The target was a DUF503 domain-containing protein from Clostridia.

Target sequence: MPLMVIGVGRATLRIAGARSLKDKRRVLKSLLTRLHNRFNVAAAEVGLHDRHREAEIGIACVSTAGSHADSILAAILEFLQIQGDIELIDYHTELF

Starting nanobody, numbered sequentially like the target: EVQLVESGGGLVQAGGSLRLSCVASGISFDLGAMAWYRQPPGNERDWVATILKDGTYYADSVKGRFTVSRDNAKNTLYLQMNSLEPEDTATYYCWDNRRRIWGQGTLVTVSS

Folding the sequences together gives this model.
């Protein structure tokens, strides 16, 4: 079987400045654009859709090595933790 | 006033170990993200390690050699640094994601 690794990340975010779901969606759209500009990954809001100050985003990458997928997911964590318009609350990763 | 105070830096020979501490004064730690960064002389501040509620994450350059941990009862974040190399020479800073505050830094010098 050819070696293929799928790296998955799931981040829980707080958006303290959002006063409505519309505000949250504006912040998330901007964040996802910045993420896609920096990393070659799939990413989307995947949970907490009804919460205006919280969001869960899912991230996926493909690699041929587990160490490479882990490196991408760690770089994404560092990227998320320095963004000024969100607070990183939790982060989980898994390789498949 | 809320402050993060790092300690444990110093001079060490290559191959040696140090344990850095970061103590939060004026607050209790909450369960937010905390991180270590380092600034080598004349260079930008680089990410080293992050601890969250349910996990730890490391820059590739330190993975396997450094371990981040914390003791919430003591409001203290730790960085255990093993197998130190001269390239690890830097001022090490602790960072609180929720409050967006930095410590003052502690200098680590690794000699050949």
């Amino acid at each position: 079987m050819p070696l293929m690794v799928i790296g998955v990340g799931r981040a829980t975010l707080r958006i303290a400045g959002a006063r409505s779901l519309k505000d949250k969606r504006r912040v998330l759209k901007s964040l996802l654009t910045r993420l896609h500009n920096r990393f070659n990954v799939a990413a989307a809001e995947v949970g907490l859709h009804d919460r205006h100050r919280e969001a869960e985003i899912g991230i996926a990458c493909v690699s041929t090595a587990g160490s490479h997928a882990d490196s991408i997911l760690a770089a994404i964590l560092e990227f998320l933790q320095i963004q000024g318009d969100i607070e990183l609350i939790d982060y989980h990763t898994e390789l498949f | 006033e809320v402050q993060l105070v790092e300690s444990g830096g110093g001079l060490v020979q290559a191959g040696g170990s140090l344990r850095l501490s970061c103590v939060a004064s004026g607050i209790s730690f909450d369960l937010g993200a905390m991180a270590w960064y380092r600034q080598p002389p004349g260079n930008e501040r680089d990410w080293v390690a992050t601890i969250l509620k349910d996990g730890t994450y490391y820059a590739d350059s330190v993975k396997g050699r450094f371990t981040v941990s914390r003791d919430n009862a003591k409001n203290t974040l730790y960085l255990q640094m093993n197998s130190l190399e001269p390239e690890d020479t830097a001022t090490y800073y602790c960072w609180d994601n929720r409050r967006r505050i930095w410590g003052q830094g502690t200098l680590v010098t690794v000699s050949s």

Every structure and binding effect described here was predicted by computation, not measured.

The first step, Tyr57Leu/Arg98Lys, sent computed binding sharply down. In the binder's CDR2, Tyr57 had rested against target Leu77 and Tyr91 and hydrogen-bonded to the Tyr91 backbone. In CDR3, Arg98 had formed a salt bridge with target Glu87, despite the nearby positive Arg14. Leucine lacks the ring and hydroxyl, and lysine the broad guanidinium group. Either loss may have mattered, as the variant had no reliable binding mode.

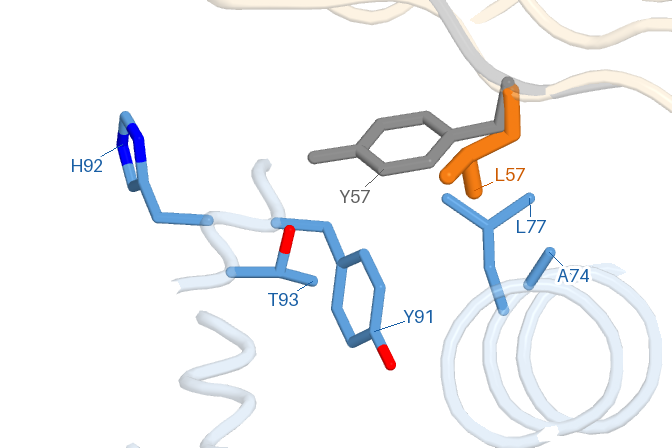
Tyr57Leu overlaid on the parent pose near target Leu77 and Tyr91, with the old side chain gray, the new one orange and target residues blue. Dashes in these pictures mark polar contacts in a single prediction; the text goes by what most predictions agree on, which may be fewer bonds.

Asp54Asn/Asn97Asp was expected to reduce affinity greatly and gave no dependable complex. It removed a binder charge close to target Asp90, but CDR3 Asn97 had hydrogen-bonded to the backbone of target Gln81 and Leu88. Aspartate cannot donate such bonds through its side chain, and it may also have repelled target Glu87.

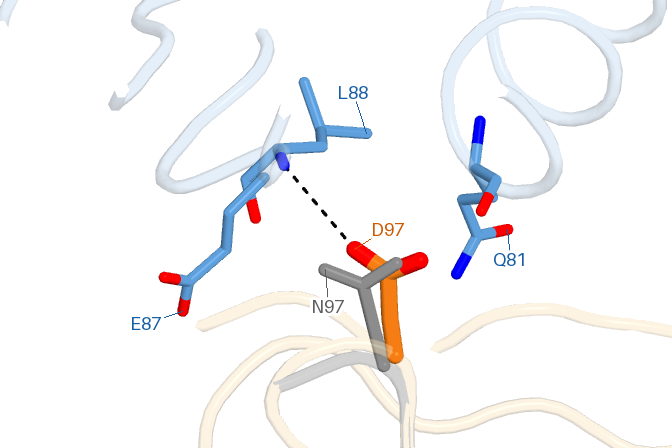
Asn97Asp beside target Gln81, Glu87 and Leu88.

With Asp54Glu/Asn97Gln, computed binding went up. Binder Glu54 still faced the like charge of target Asp90 and lost its predecessor's contact with His92. The longer Gln97 kept the bond to the target's Leu88 backbone and traded the one to Gln81 for packing against Gln81, Glu87 and Leu88. That packing was a plausible source of the gain, though not tested alone. This variant became the parent sequence.

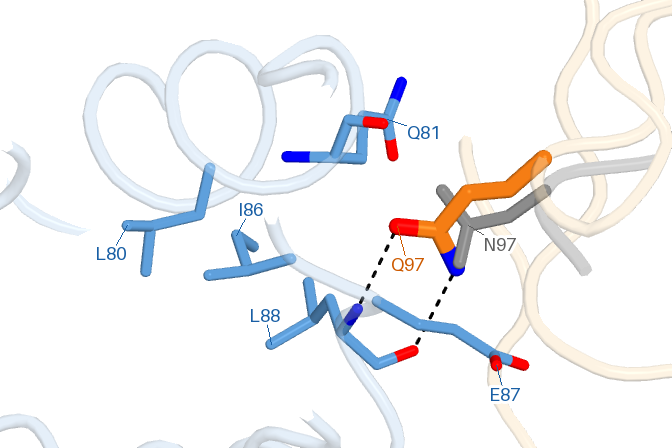
Asn97Gln among target Gln81, Glu87 and Leu88.

A large fall in computed binding followed Ala33Glu/Tyr57Pro, and the binder could not be placed with confidence. CDR1 Ala33 had only grazed target Leu88, a nonpolar neighbour ill suited to a carboxylate. Proline removed the ring that had met target Leu77 and Tyr91, and may have distorted CDR2.

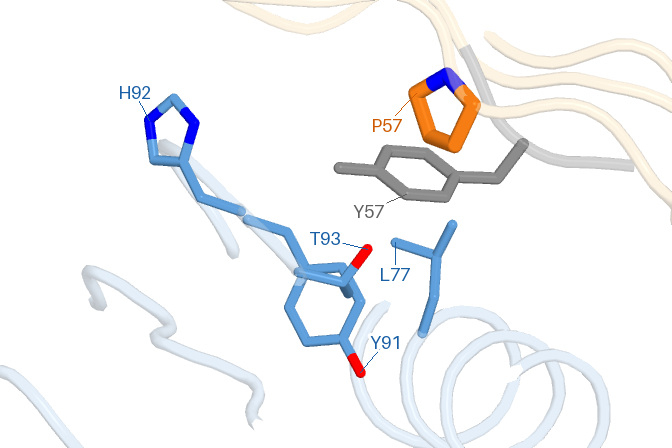
Tyr57Pro near target Leu77 and Tyr91.

Leu52Met/Arg98Gly was expected to reduce affinity severely. CDR2 Leu52 had nestled against target Leu88, Asp90 and Tyr91, where flexible methionine might fit less snugly, while glycine could not make the salt bridge to target Glu87. No trustworthy structure emerged to separate these effects.

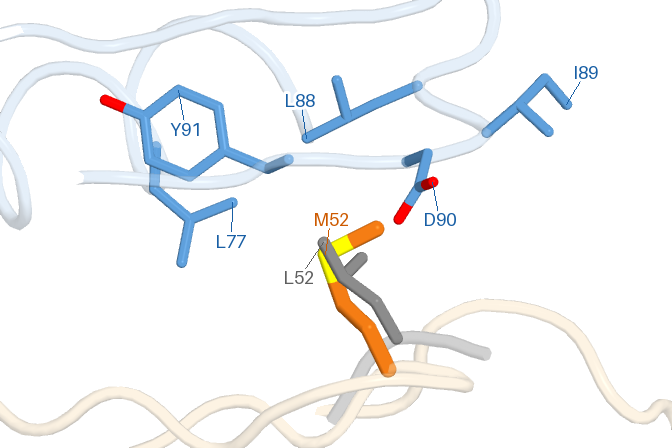
Leu52Met beside target Leu88, Asp90 and Tyr91.

For Ala33Gly/Arg100Gly, computed binding dropped steeply and the docking was uncertain. CDR3 Arg100 had lain against target Gly84 and hydrogen-bonded to the backbone of Gln83 and Ile86. Arginine suits exposed backbone carbonyls because it offers several donors on a long arm. Two glycines removed that arm and a small contact with target Leu88, and perhaps loosened both loops.

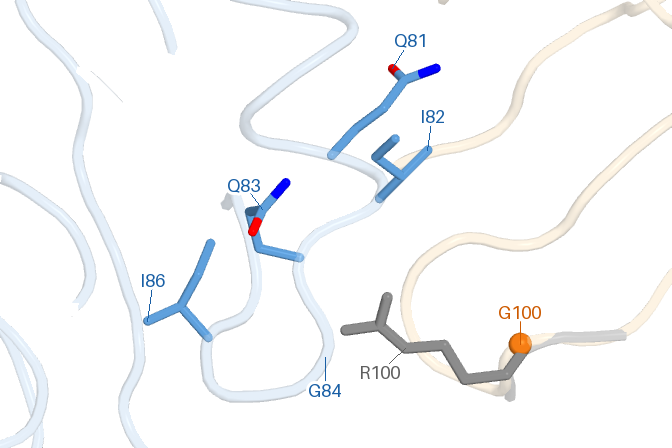
Arg100Gly overlaid on the parent pose near target Gln83, Gly84 and Ile86.

The next step, Leu52Arg/Lys53Gln, was expected to reduce affinity markedly and yielded no credible arrangement. Binder Lys53 had merely brushed target Ile89, so suspicion fell more on position 52. Although target Asp90 offered an opposite charge, a long, charged side chain may have fitted poorly between Leu88 and Tyr91.

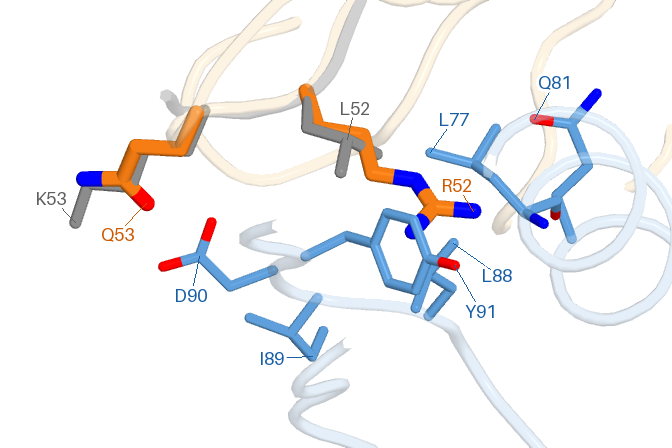
Leu52Arg/Lys53Gln overlaid on the parent pose along target Leu88 to Tyr91.

Computed binding went far down with Thr50Lys/Arg98Lys, which left the complex unresolved. CDR2 Thr50 had packed against Leu77 and Gln81 on the target helix and hydrogen-bonded to Gln81, a dual role suited to a small side chain with both methyl and hydroxyl. Lysine may have crowded this site, while the other substitution again altered the partner of target Glu87.

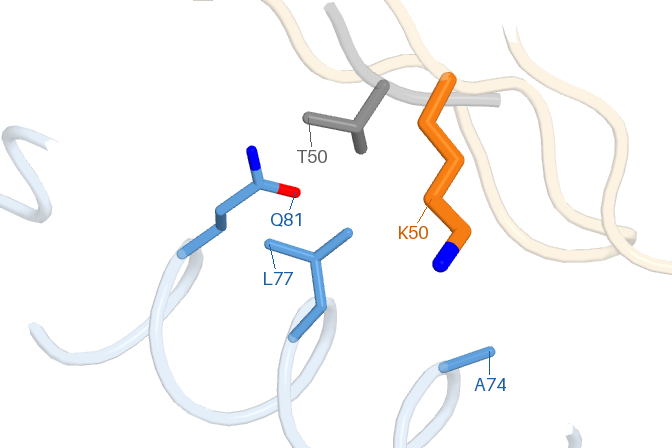
Thr50Lys facing target Ala74, Leu77 and Gln81.

Thr50Leu/Arg100Ala also brought a large predicted loss of affinity, with no well-defined pose. Leucine matched target Leu77 in character but had no hydroxyl for Gln81, and alanine could not reach across to the target backbone at Gln83 and Ile86.

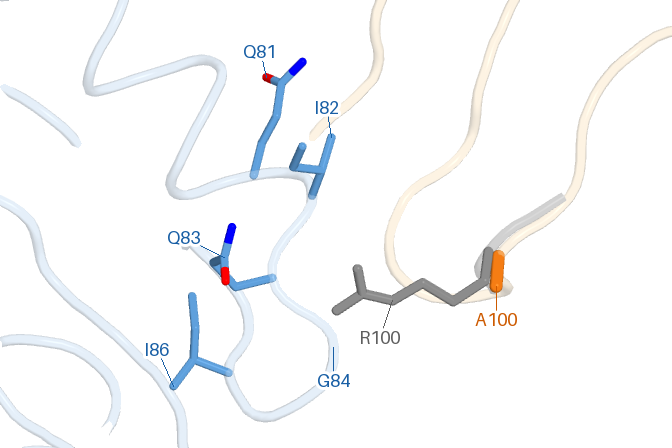
Arg100Ala overlaid on the parent pose near target Gln83, Gly84 and Ile86.

Thr50Asp/Arg98Val was expected to reduce affinity, and the binder adopted a different pose. Its Asp50 made only glancing contact with target Arg34, and Val98 found no lasting partner. Losing both the helix contacts and the Glu87 salt bridge probably undermined the original arrangement.

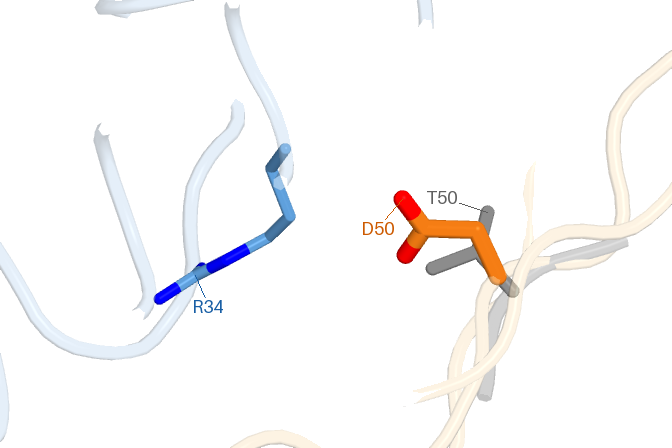
Thr50Asp near target Arg34, with the parent binder overlaid on the variant's pose.

Under Glu54Val/Gln97Asn, computed binding went down. Binder Val54 removed the like-charge pairing with target Asp90 but only skimmed Asp90, Tyr91 and His92. Asn97 resumed its bonds to the target's Gln81 and Leu88 backbone without glutamine's packing. This supported a preference for glutamine, although valine may have shared the blame.

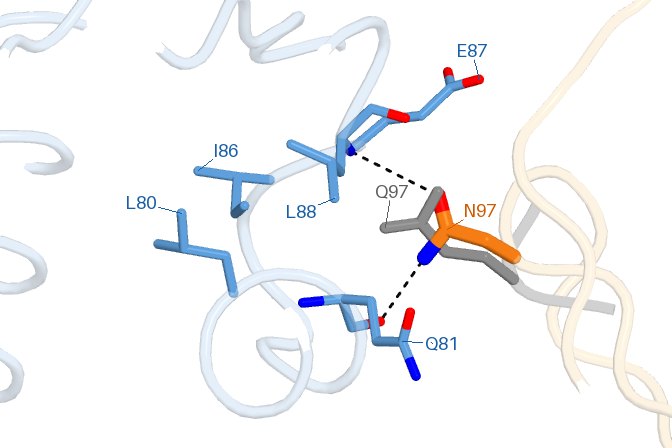
Gln97Asn beside target Gln81, Glu87 and Leu88.

Leu52Thr/Tyr57Phe was expected to reduce affinity considerably, and no convincing complex formed. Threonine offered less nonpolar surface to target Leu88 and Tyr91. Phenylalanine kept the ring but lacked the hydroxyl, a possible source of the bond to the target's Tyr91 backbone.

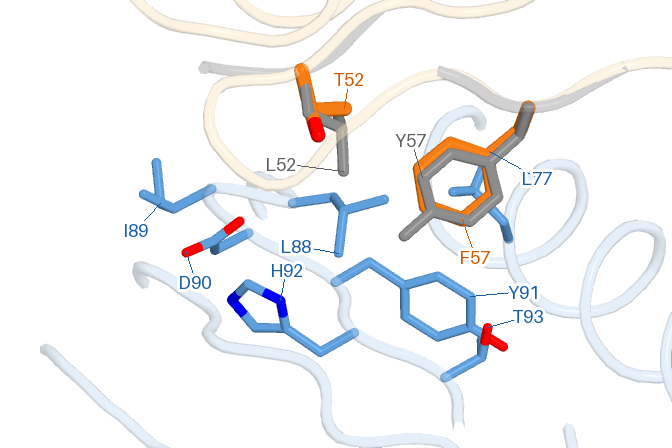
Leu52Thr/Tyr57Phe overlaid on the parent pose near target Leu77, Leu88 and Tyr91.

After Thr50Pro/Leu52Tyr, computed binding fell heavily and the binder's position was in doubt. Proline could not replace the hydrogen bond to target Gln81 and may have bent the binder's strand, while tyrosine may have been too bulky beside target Leu88 and Tyr91.

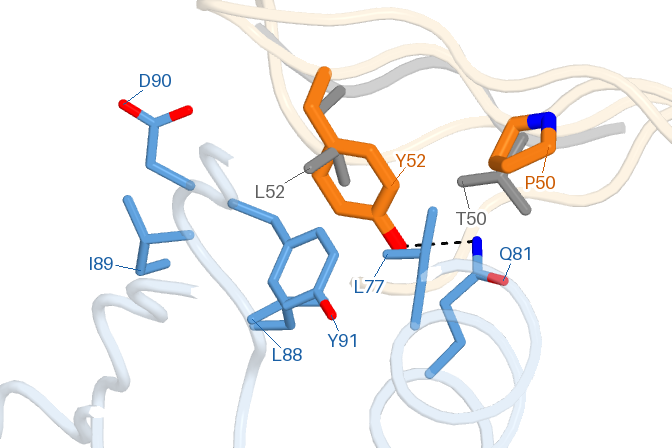
Thr50Pro/Leu52Tyr facing target Leu77, Gln81, Leu88 and Tyr91.

Lys53Ala/Glu54Ser was expected to enhance affinity. Binder Ala53 gave up a marginal contact with target Ile89, while Ser54 hydrogen-bonded to target Asp90, which glutamate had confronted with a like charge. Exchanging repulsion for a bond probably helped, though alanine's share was unknown. Both substitutions entered the parent sequence.

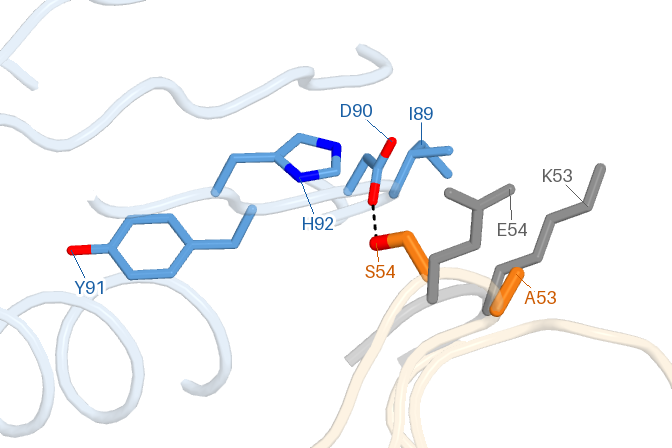
Lys53Ala/Glu54Ser along target Ile89 to His92.

Computed binding rose with Ala33Leu/Thr56Glu. Where alanine had scarcely reached target Leu88, binder Leu33 packed against both Leu88 and Gln81, although binder Gln97 lost its own packing on Gln81. CDR2 position 56 had no consistent target contact before or after, so better filling by leucine was the likelier explanation. The pair was carried forward.

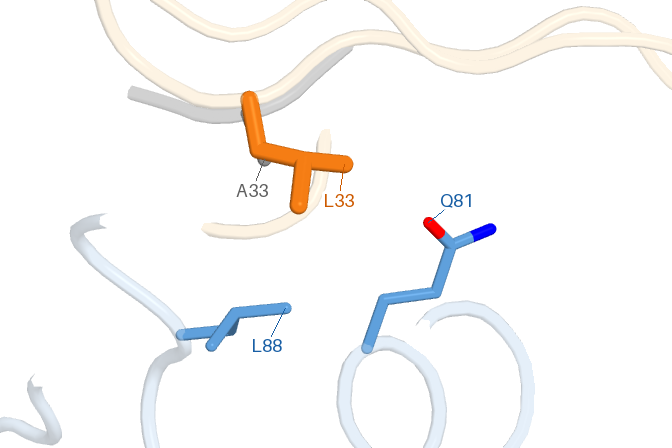
Ala33Leu beside target Gln81 and Leu88.

Ser54Lys/Tyr58Phe left computed binding essentially unchanged. Binder Ser54 had hydrogen-bonded to target Asp90 and the Tyr91 backbone, whereas Lys54 touched them only lightly and made no salt bridge. Position 58 stayed at the fringe of target Ala74. The contacts did not explain why losing those bonds cost nothing apparent, though lysine's charge may have compensated. The parent sequence was retained.

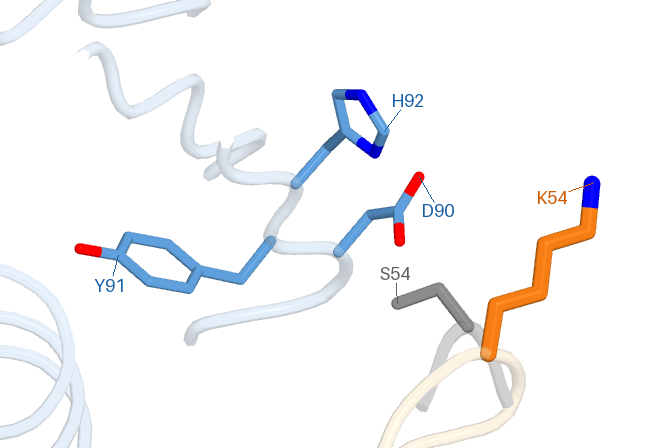
Ser54Lys near target Asp90, Tyr91 and His92.

The best design differed from the start by Ala33Leu/Lys53Ala/Asp54Ser/Thr56Glu/Asn97Gln. It had a confidently modelled interface and far higher predicted affinity.

Final nanobody: EVQLVESGGGLVQAGGSLRLSCVASGISFDLGLMAWYRQPPGNERDWVATILASGEYYADSVKGRFTVSRDNAKNTLYLQMNSLEPEDTATYYCWDQRRRIWGQGTLVTVSS

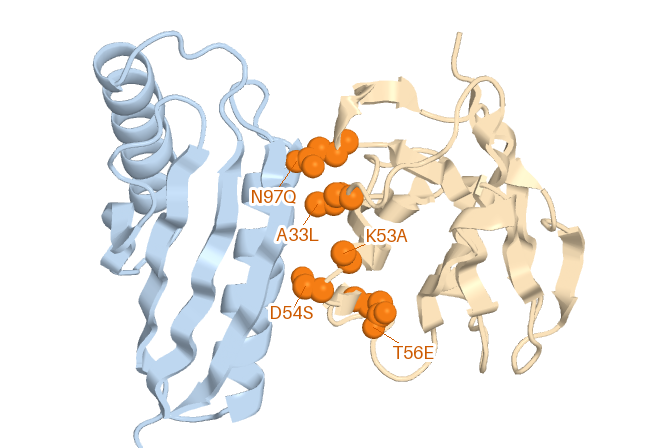
The final complex, with the target pale blue, the binder pale orange and the substituted side chains as orange spheres.

Against this target, the predictions favored a binder spanning the helix from Ser71 to Ile82, the following loop and the strand from Glu87 to Tyr91. On the helix, binder Tyr37 and Asp60 supplied hydrogen bonds, Trp47 and Trp95 supplied packing, and the small, polar Thr50 did both. Of these, only Thr50 was varied.

Toward the strand, the favored binder side chains were leucine at 33 and 52 for nonpolar packing, tyrosine at 57 against target Leu77 and Tyr91, and glutamine at 97 for packing and a bond to the target's Leu88 backbone. Binder Arg98 paired with target Glu87, and Arg100 gripped the loop backbone. Position 54 was more tolerant: serine and lysine fared alike beside target Asp90, where an acid seemed less suitable.

The predictions argued against acids at binder positions 33, 50 and 97, proline at 50 or 57, and replacing Thr50, Leu52, Tyr57, Arg98 or Arg100, even conservatively. Because every step paired two substitutions, these preferences remained inferences for any single position.